The target is an ATP-binding protein from Pseudonocardia, possibly just one domain of it, and the binder is a nanobody. All structures and outcomes here come from computer prediction, and none has been tested experimentally.

Target sequence: MNDGRTLSHGGTPRLRLRHRADPVELGRIRRHIAGWARRSGVPEDVTMDLQLAVGEAVANGVEHAYGSGGAGTVEVDVAVRDEPPVAVVVRVTDHGTWRTAPAATGYRGRGLLMIERLAQQVRVLPSSGGTEVCFEIRYPG

Starting nanobody: QVQLVESGGGLVQAGGSLRLSCAASGSISGALKLGWYRQAPGKQRELVAAILLSRPPFYADSVKGRFTLSRDNAKNTVYLQMNSLKPEDTAVYYCNVMLDGDYWGQGTQVTVSS

Structure prediction before any mutation:
């Protein structure tokens, strides 16, 4: 179920989405992120880069959860940091269920090269039952 | 809705070439991303090559210099020319177009024999 609620708390724009880890949701997530970014004053070239990077990160999470034969969710948290360096800060978290540990593929660390071309401070972190991808896209404020 | 149909896959000997085509049922000229992913048995899907609207094209390191991505907007078609093929390129290749939504083809098998 899509729970795309934008919260203004103290003035910095934020968006939090929670979706089932299903390929059909990729376009919907990306459109919500783009709409939010534009309403939040994010420049169009940055908004396009954000869509590409989030799309890649979400696709990875969907494949992780789906490939294990379980149901799962993907959460996307985005916020504008309006203190220098000005950026859109992103966290994509997957919560797959009952997964066989994959062979030592290194996919999550290795498969993020496009994100690294588009973004800064890219990190892939373990989380409870899943994986978290964090990054930011900096732009002149 | 845009439908994507891949063609051009098949069996080829190492060192050979194939050209994949992805025909779209609608205009692709405004796409944010046009490209190809592949998935080998037992591995996760990986991005192979993409034309990006606002950035230089992307090629995975494993295919740079061997694969060339192109498009023909008049025919709404994306091409992947694959030269100097290796057994490691064996995979199902999927076309992907990012427009107002994310569109995927059903995939075409490429098998490279040693």
């Amino acid at each position: 179920m899509n729970d795309g609620r934008t919260l203004s708390h103290g003035g910095t724009p934020r968006l939090r989405l929670r979706h089932r880890a299903d390929p059909v949701e990729l376009g919907r997530i990306r459109r919500h992120i783009a709409g939010w970014a534009r309403r939040s004053g994010v420049p169009e070239d940055v908004t396009m880069d954000l869509q590409l990077a989030v799309g890649e990160a979400v696709a990875n999470g969907v494949e992780h959860a789906y490939g294990s034969g379980g149901a799962g969710t993907v959460e996307v948290d985005v916020a504008v940091r309006d203190e220098p360096p000005v950026a859109v800060v992103v966290r994509v978290t997957d919560h797959g269920t009952w997964r066989t540990a994959p062979a030592a593929t290194g996919y999550r660390g290795r498969g993020l090269l496009m994100i690294e071309r588009l973004a800064q401070q890219v990190r892939v972190l373990p989380s409870s039952g899943g994986t978290e991808v964090c990054f930011e896209i900096r732009y002149p404020g | 809705q845009v439908q994507l149909v891949e063609s051009g896959g098949g069996l080829v000997q190492a060192g050979g070439s194939l050209r994949l085509s992805c025909a779209a049922s609608g205009s692709i000229s405004g796409a944010l991303k046009l490209g190809w992913y592949r998935q080998a048995p037992g591995k996760q899907r990986e991005l192979v090559a993409a034309i990006l609207l606002s950035r230089p094209p992307f090629y995975a390191d494993s295919v740079k210099g061997r694969f060339t991505l192109s498009r023909d907007n008049a025919k709404n078609t994306v091409y992947l020319q694959m030269n100097s093929l290796k057994p490691e390129d064996t995979a199902v290749y999927y076309c992907n177009v990012m427009l107002d939504g994310d569109y995927w083809g059903q995939g075409t098998q490429v098998t490279v024999s040693s």

Residues are numbered sequentially along each chain, not by an antibody scheme. The starting design sits mostly against the target's helices. Its binding loops CDR1 and CDR2 cover a greasy patch formed by target M48, L52, M114 and L118, while CDR3 lies against target R30 and R31. From the framework, Y37 hydrogen-bonds to target E56 and R45 forms a salt bridge with target E63. Each mutation changes the binder, and each mutant is compared with the baseline, the best design up to that point.

What does P56V do in CDR2, where the proline only grazes target R117?

Result: It is predicted to be damaging. The valine makes no consistent contact. Proline restricts the backbone, so its value may lie in shaping the loop.

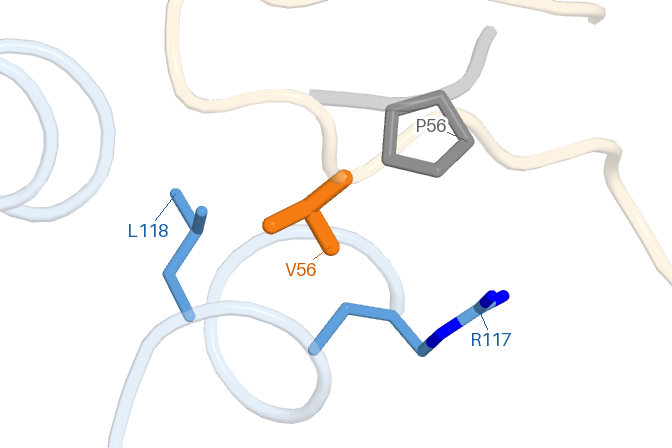
P56V near target R117 and L118, with the old side chain gray, the new one orange and target residues blue. Here and below, any dashes link polar atoms that lie close in one sampled model; the text goes by what most predictions agree on, which may be fewer bonds.

In CDR3, the backbone of G101 hydrogen-bonds to target R30. How does G101K fare?

Result: The mutation is predicted to be tolerated. The lysine just brushes target G27 and R30. Its flexibility may let it keep its positive charge away from the nearby arginines.

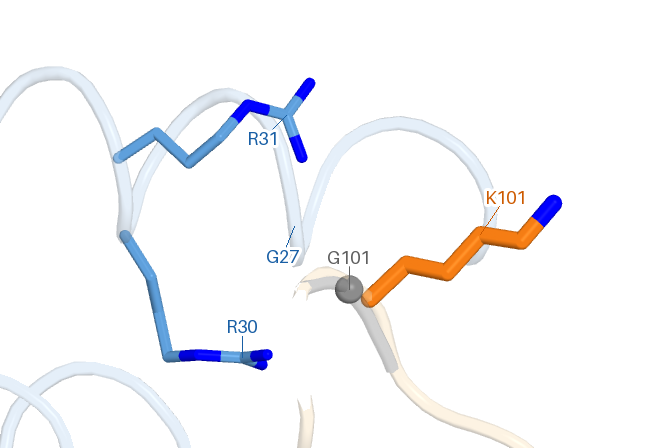
G101K with target G27, R30 and R31.

The binder's L52, in CDR2, packs against the target's L52 and M114. What follows from L52I?

Result: This swap is predicted to be damaging, and the model finds no reliable pose. Isoleucine is just as greasy but branches closer to the backbone, which suggests that shape matters here.

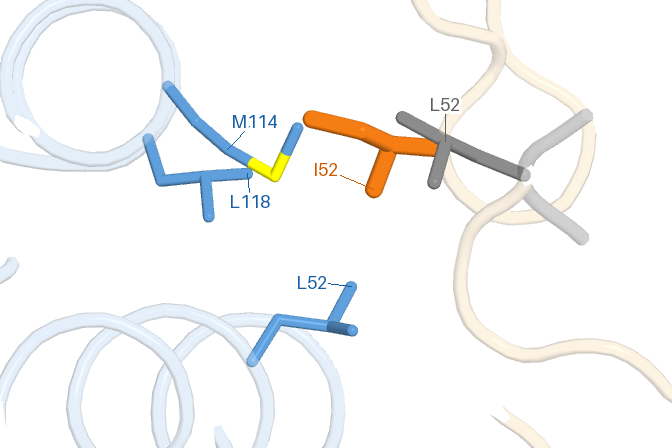
Binder L52I with target L52, M114 and L118.

What about D100E, at a CDR3 residue whose backbone hydrogen-bonds to target R31?

Result: It is predicted to be tolerated, and the baseline stands. The glutamate lightly touches target G27, R30 and R31. Keeping the charge while adding one carbon appears to matter little.

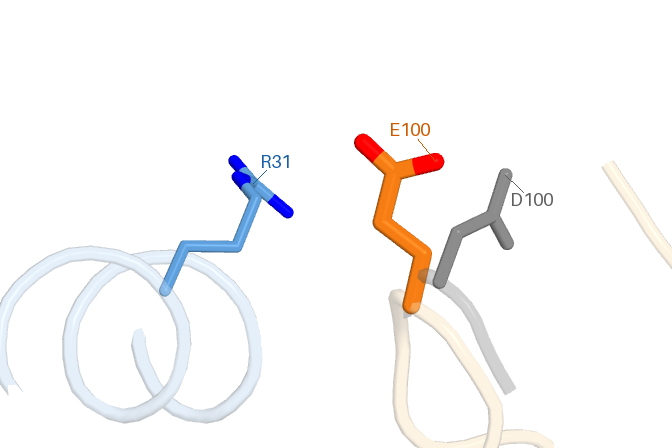
D100E beside target R31.

K33, in CDR1, makes only glancing contact with target L52, E56 and M114. What is the effect of K33N?

Result: The prediction is that it is severely damaging, with no dependable pose. Such light contacts do not explain the size of the loss, though removing a positive charge near E56 may contribute.

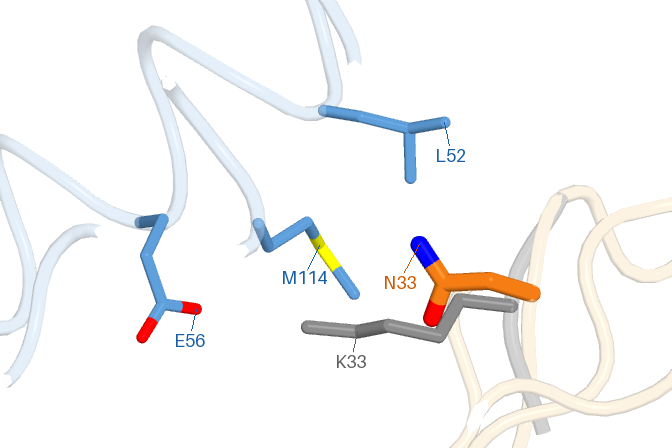
K33N laid onto the earlier design's pose, with target L52, E56 and M114.

Next door, L32 rests on target M48 and Q51. How does L32S compare?

Result: Serine is predicted to be damaging, and the binder's placement becomes uncertain. A small polar side chain probably cannot cover the methionine as leucine does.

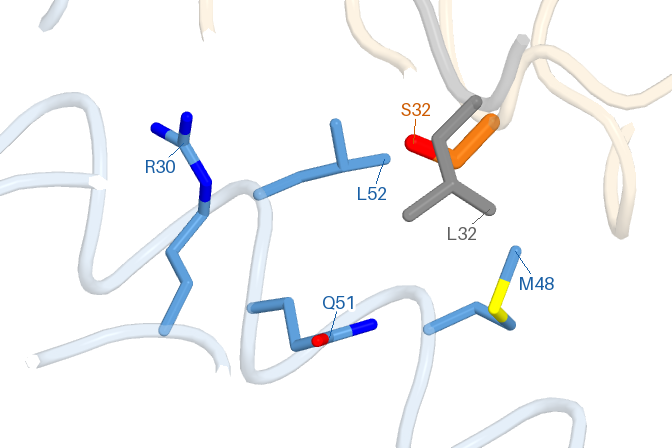
L32S with target R30, M48, Q51 and L52.

What happens with G101D, at the CDR3 glycine whose backbone bonds to target R30?

Result: It is predicted to be advantageous, and this mutant becomes the baseline. The aspartate forms a salt bridge with target R31. Since lysine made little difference here, the position seems to have room for a side chain, with a reward for one that pairs with arginine.

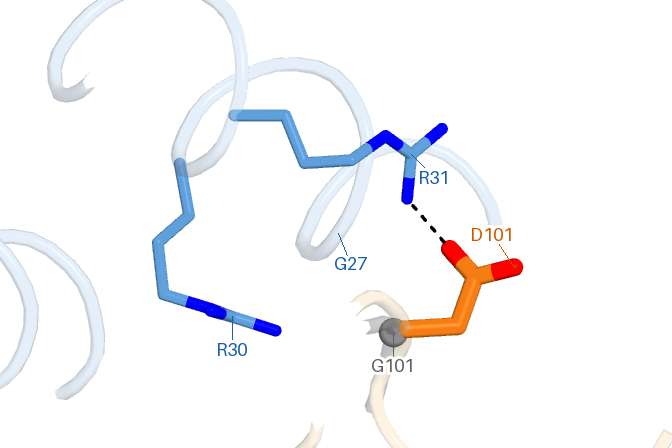
G101D with target G27, R30 and R31.

M98, in CDR3, lies against target R30. What does M98Q change?

Result: The mutation is predicted to be damaging. Glutamine still packs against R30, and binder Q44 gains a contact with target R110, so the contacts offer no clear explanation. Methionine may better suit the arginine's hydrocarbon stem.

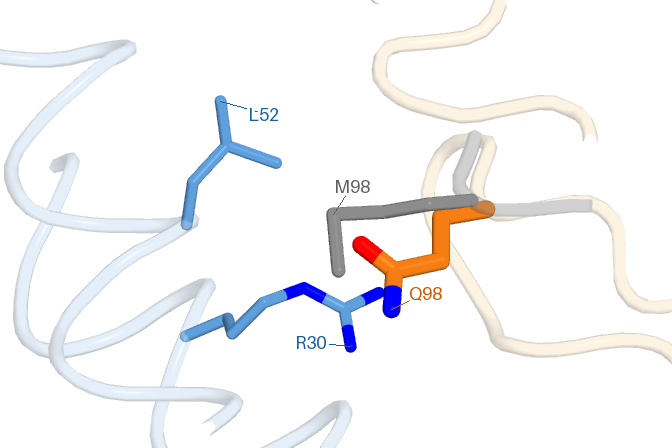
M98Q with target R30 and L52.

With D101 in place, the backbone of D100 still bonds to target R31. How does D100E do in this setting?

Result: Again it is predicted to be tolerated, and it is not kept. The backbone bond now goes to target R30. A residue that works through its backbone can plausibly carry either acid.

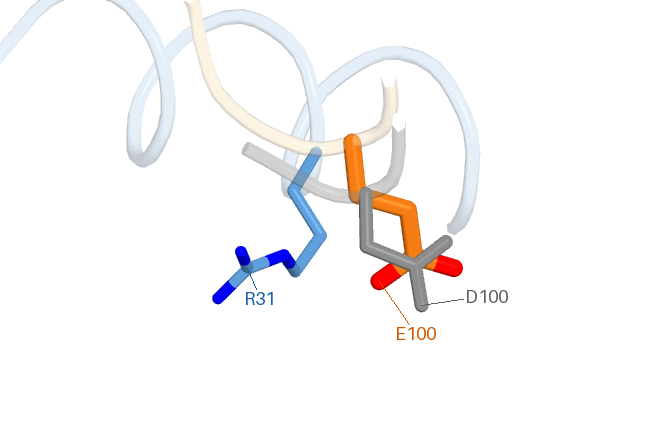
D100E and target R31.

In the current baseline, F58 of CDR2 leans on target M114. What comes of F58L?

Result: Leucine is predicted to be advantageous and joins G101D in the baseline. It packs against both M114 and R117 of the target. Elsewhere, binder S54 gains a hydrogen bond to target D49, and the D100 backbone gains one to target R30. The smaller side chain may let CDR2 settle more closely.

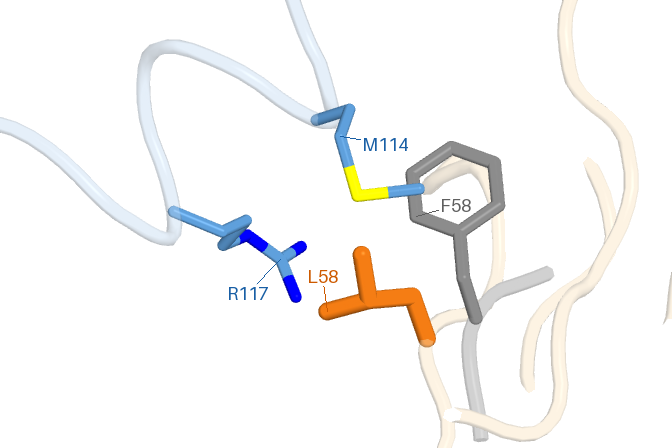
F58L with target M114 and R117.

What does M98Q do alongside L58, with the methionine still resting on target R30?

Result: Here too it is predicted to be damaging. The R30 contact survives, so the cost may lie in placing a polar amide where a nonpolar side chain fits better.

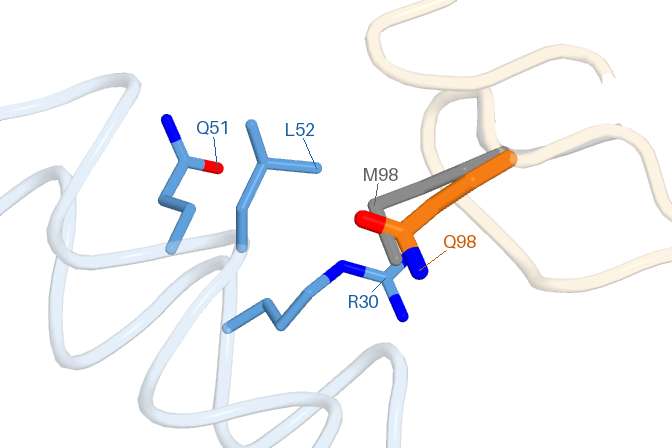
M98Q with target R30, Q51 and L52.

L99, in CDR3, reaches target R30 through a backbone hydrogen bond. How does L99Y fare?

Result: It is predicted to be damaging. The tyrosine has no lasting contact with the target, and the D100 backbone loses its bond to target R31, although binder M98 gains packing on target L52. The bulky ring may shift the loop out of its bonding position.

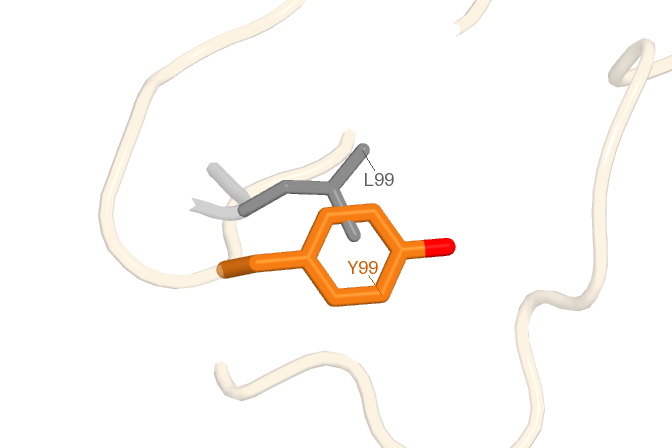
Close-up of L99Y, with no target residue near enough to be drawn.

Binder L52 still sits on target L52 and M114. What is the effect of L52S?

Result: This mutation is predicted to be severely damaging. Serine scarcely reaches target L52, and packing is also lost between binder Y37 and target E56, binder E46 and target R110, and binder S54 and target M48. Together with the isoleucine result, this suggests that leucine's size and shape help seat the whole interface.

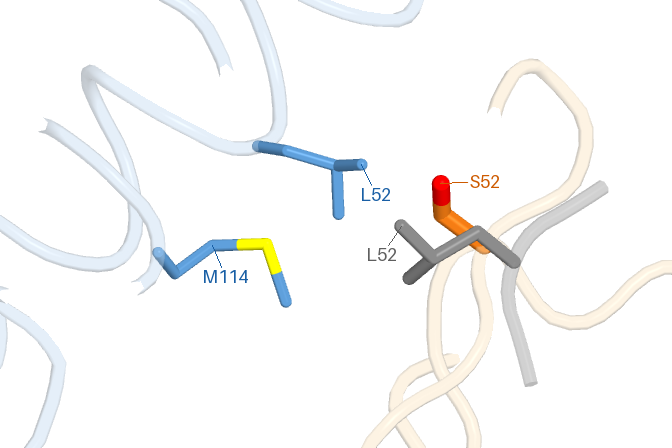
Binder L52S with target L52 and M114.

K33 now packs against target L52 and forms a salt bridge with target E56. What does K33N do on this baseline?

Result: It is predicted to be severely damaging. Asparagine keeps the L52 contact but loses the salt bridge. Binder Y37, L52 and S54 lose their packing on target E56, M114 and M48 respectively, while binder M98 gains some on target L52. A short, neutral side chain probably cannot replace lysine's reach and charge.

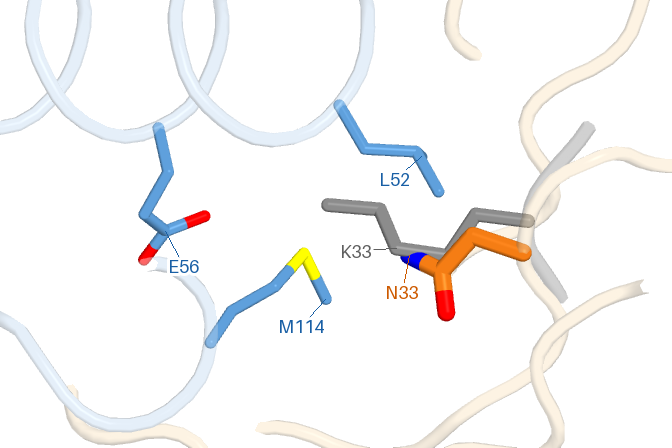
K33N with target L52, E56 and M114.

And K33Y, replacing the same lysine that touches target L52 and pairs with E56?

Result: Tyrosine is likewise predicted to be severely damaging, leaving no trustworthy pose. A large neutral residue fails as the small one does, which points to the positive charge as the likely requirement.

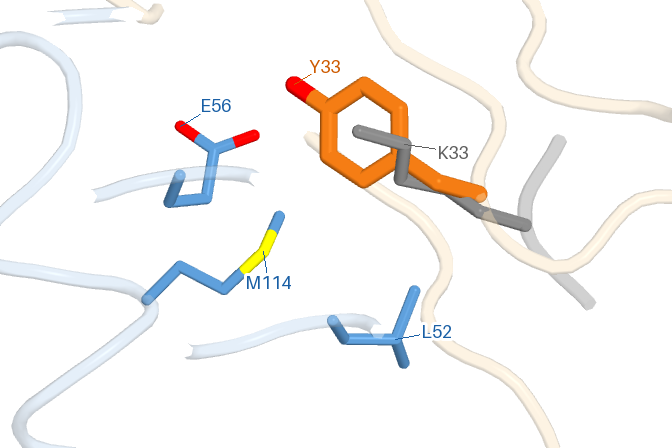
K33Y with target L52, E56 and M114.

How does M98Y compare with the methionine that packs against target R30?

Result: The change is predicted to be damaging. Tyrosine hydrogen-bonds to target R30 and Q51 and packs against target R30 and L52. However, binder Y37, E46 and L52 lose their packing on target E56, R110 and L52 respectively. The ring seems to win local contacts at the expense of the wider fit.

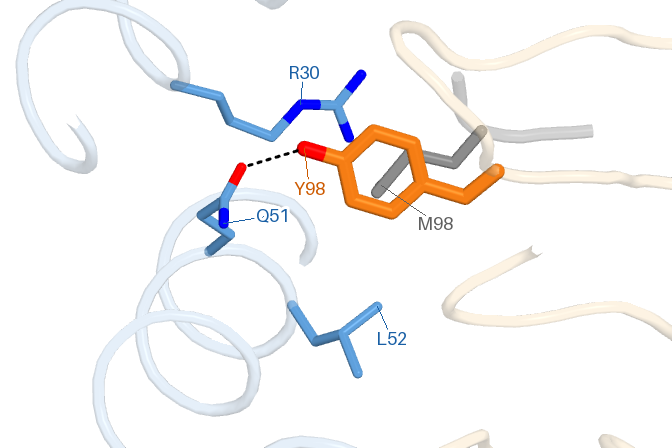
M98Y with target R30, Q51 and L52.

The best design overall carries G101D and F58L. It is predicted to be far better than the start, although confidence in its modelled interface is only moderate.

Final nanobody: QVQLVESGGGLVQAGGSLRLSCAASGSISGALKLGWYRQAPGKQRELVAAILLSRPPLYADSVKGRFTLSRDNAKNTVYLQMNSLKPEDTAVYYCNVMLDDDYWGQGTQVTVSS

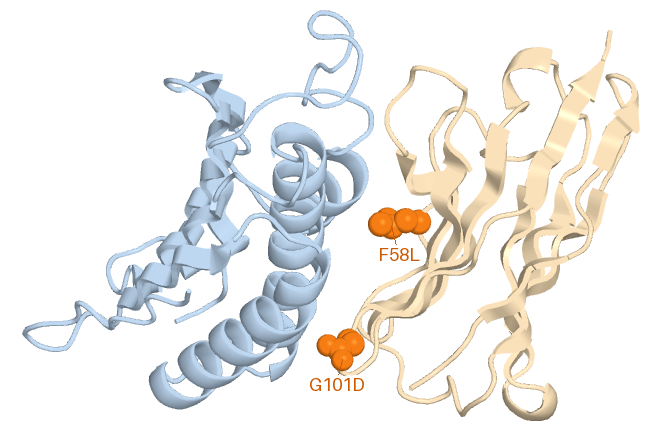
The whole final complex, with the target pale blue, the binder pale orange and the side chains that differ from the start as orange spheres.

For this target, the predictions favor a well-fitted nonpolar center bordered by complementary charges. Leucines at binder positions 32, 52 and 58 cover target M48, L52 and M114, and lysine at 33 pairs with target E56. In CDR3, they favor methionine at 98, leucine at 99 for a backbone bond to target R30, either acid at 100, and aspartate at 101 facing target R31. Binder D102, R55 and E46 add modelled salt bridges to target R30, D49 and R110, though these positions were not varied.

The predictions argue against neutral replacements for K33, serine at 32 or 52, isoleucine at 52, valine in place of P56, glutamine at 98, and tyrosine at 98 or 99. Extra contacts at one residue are no gain if the rest of the interface loosens.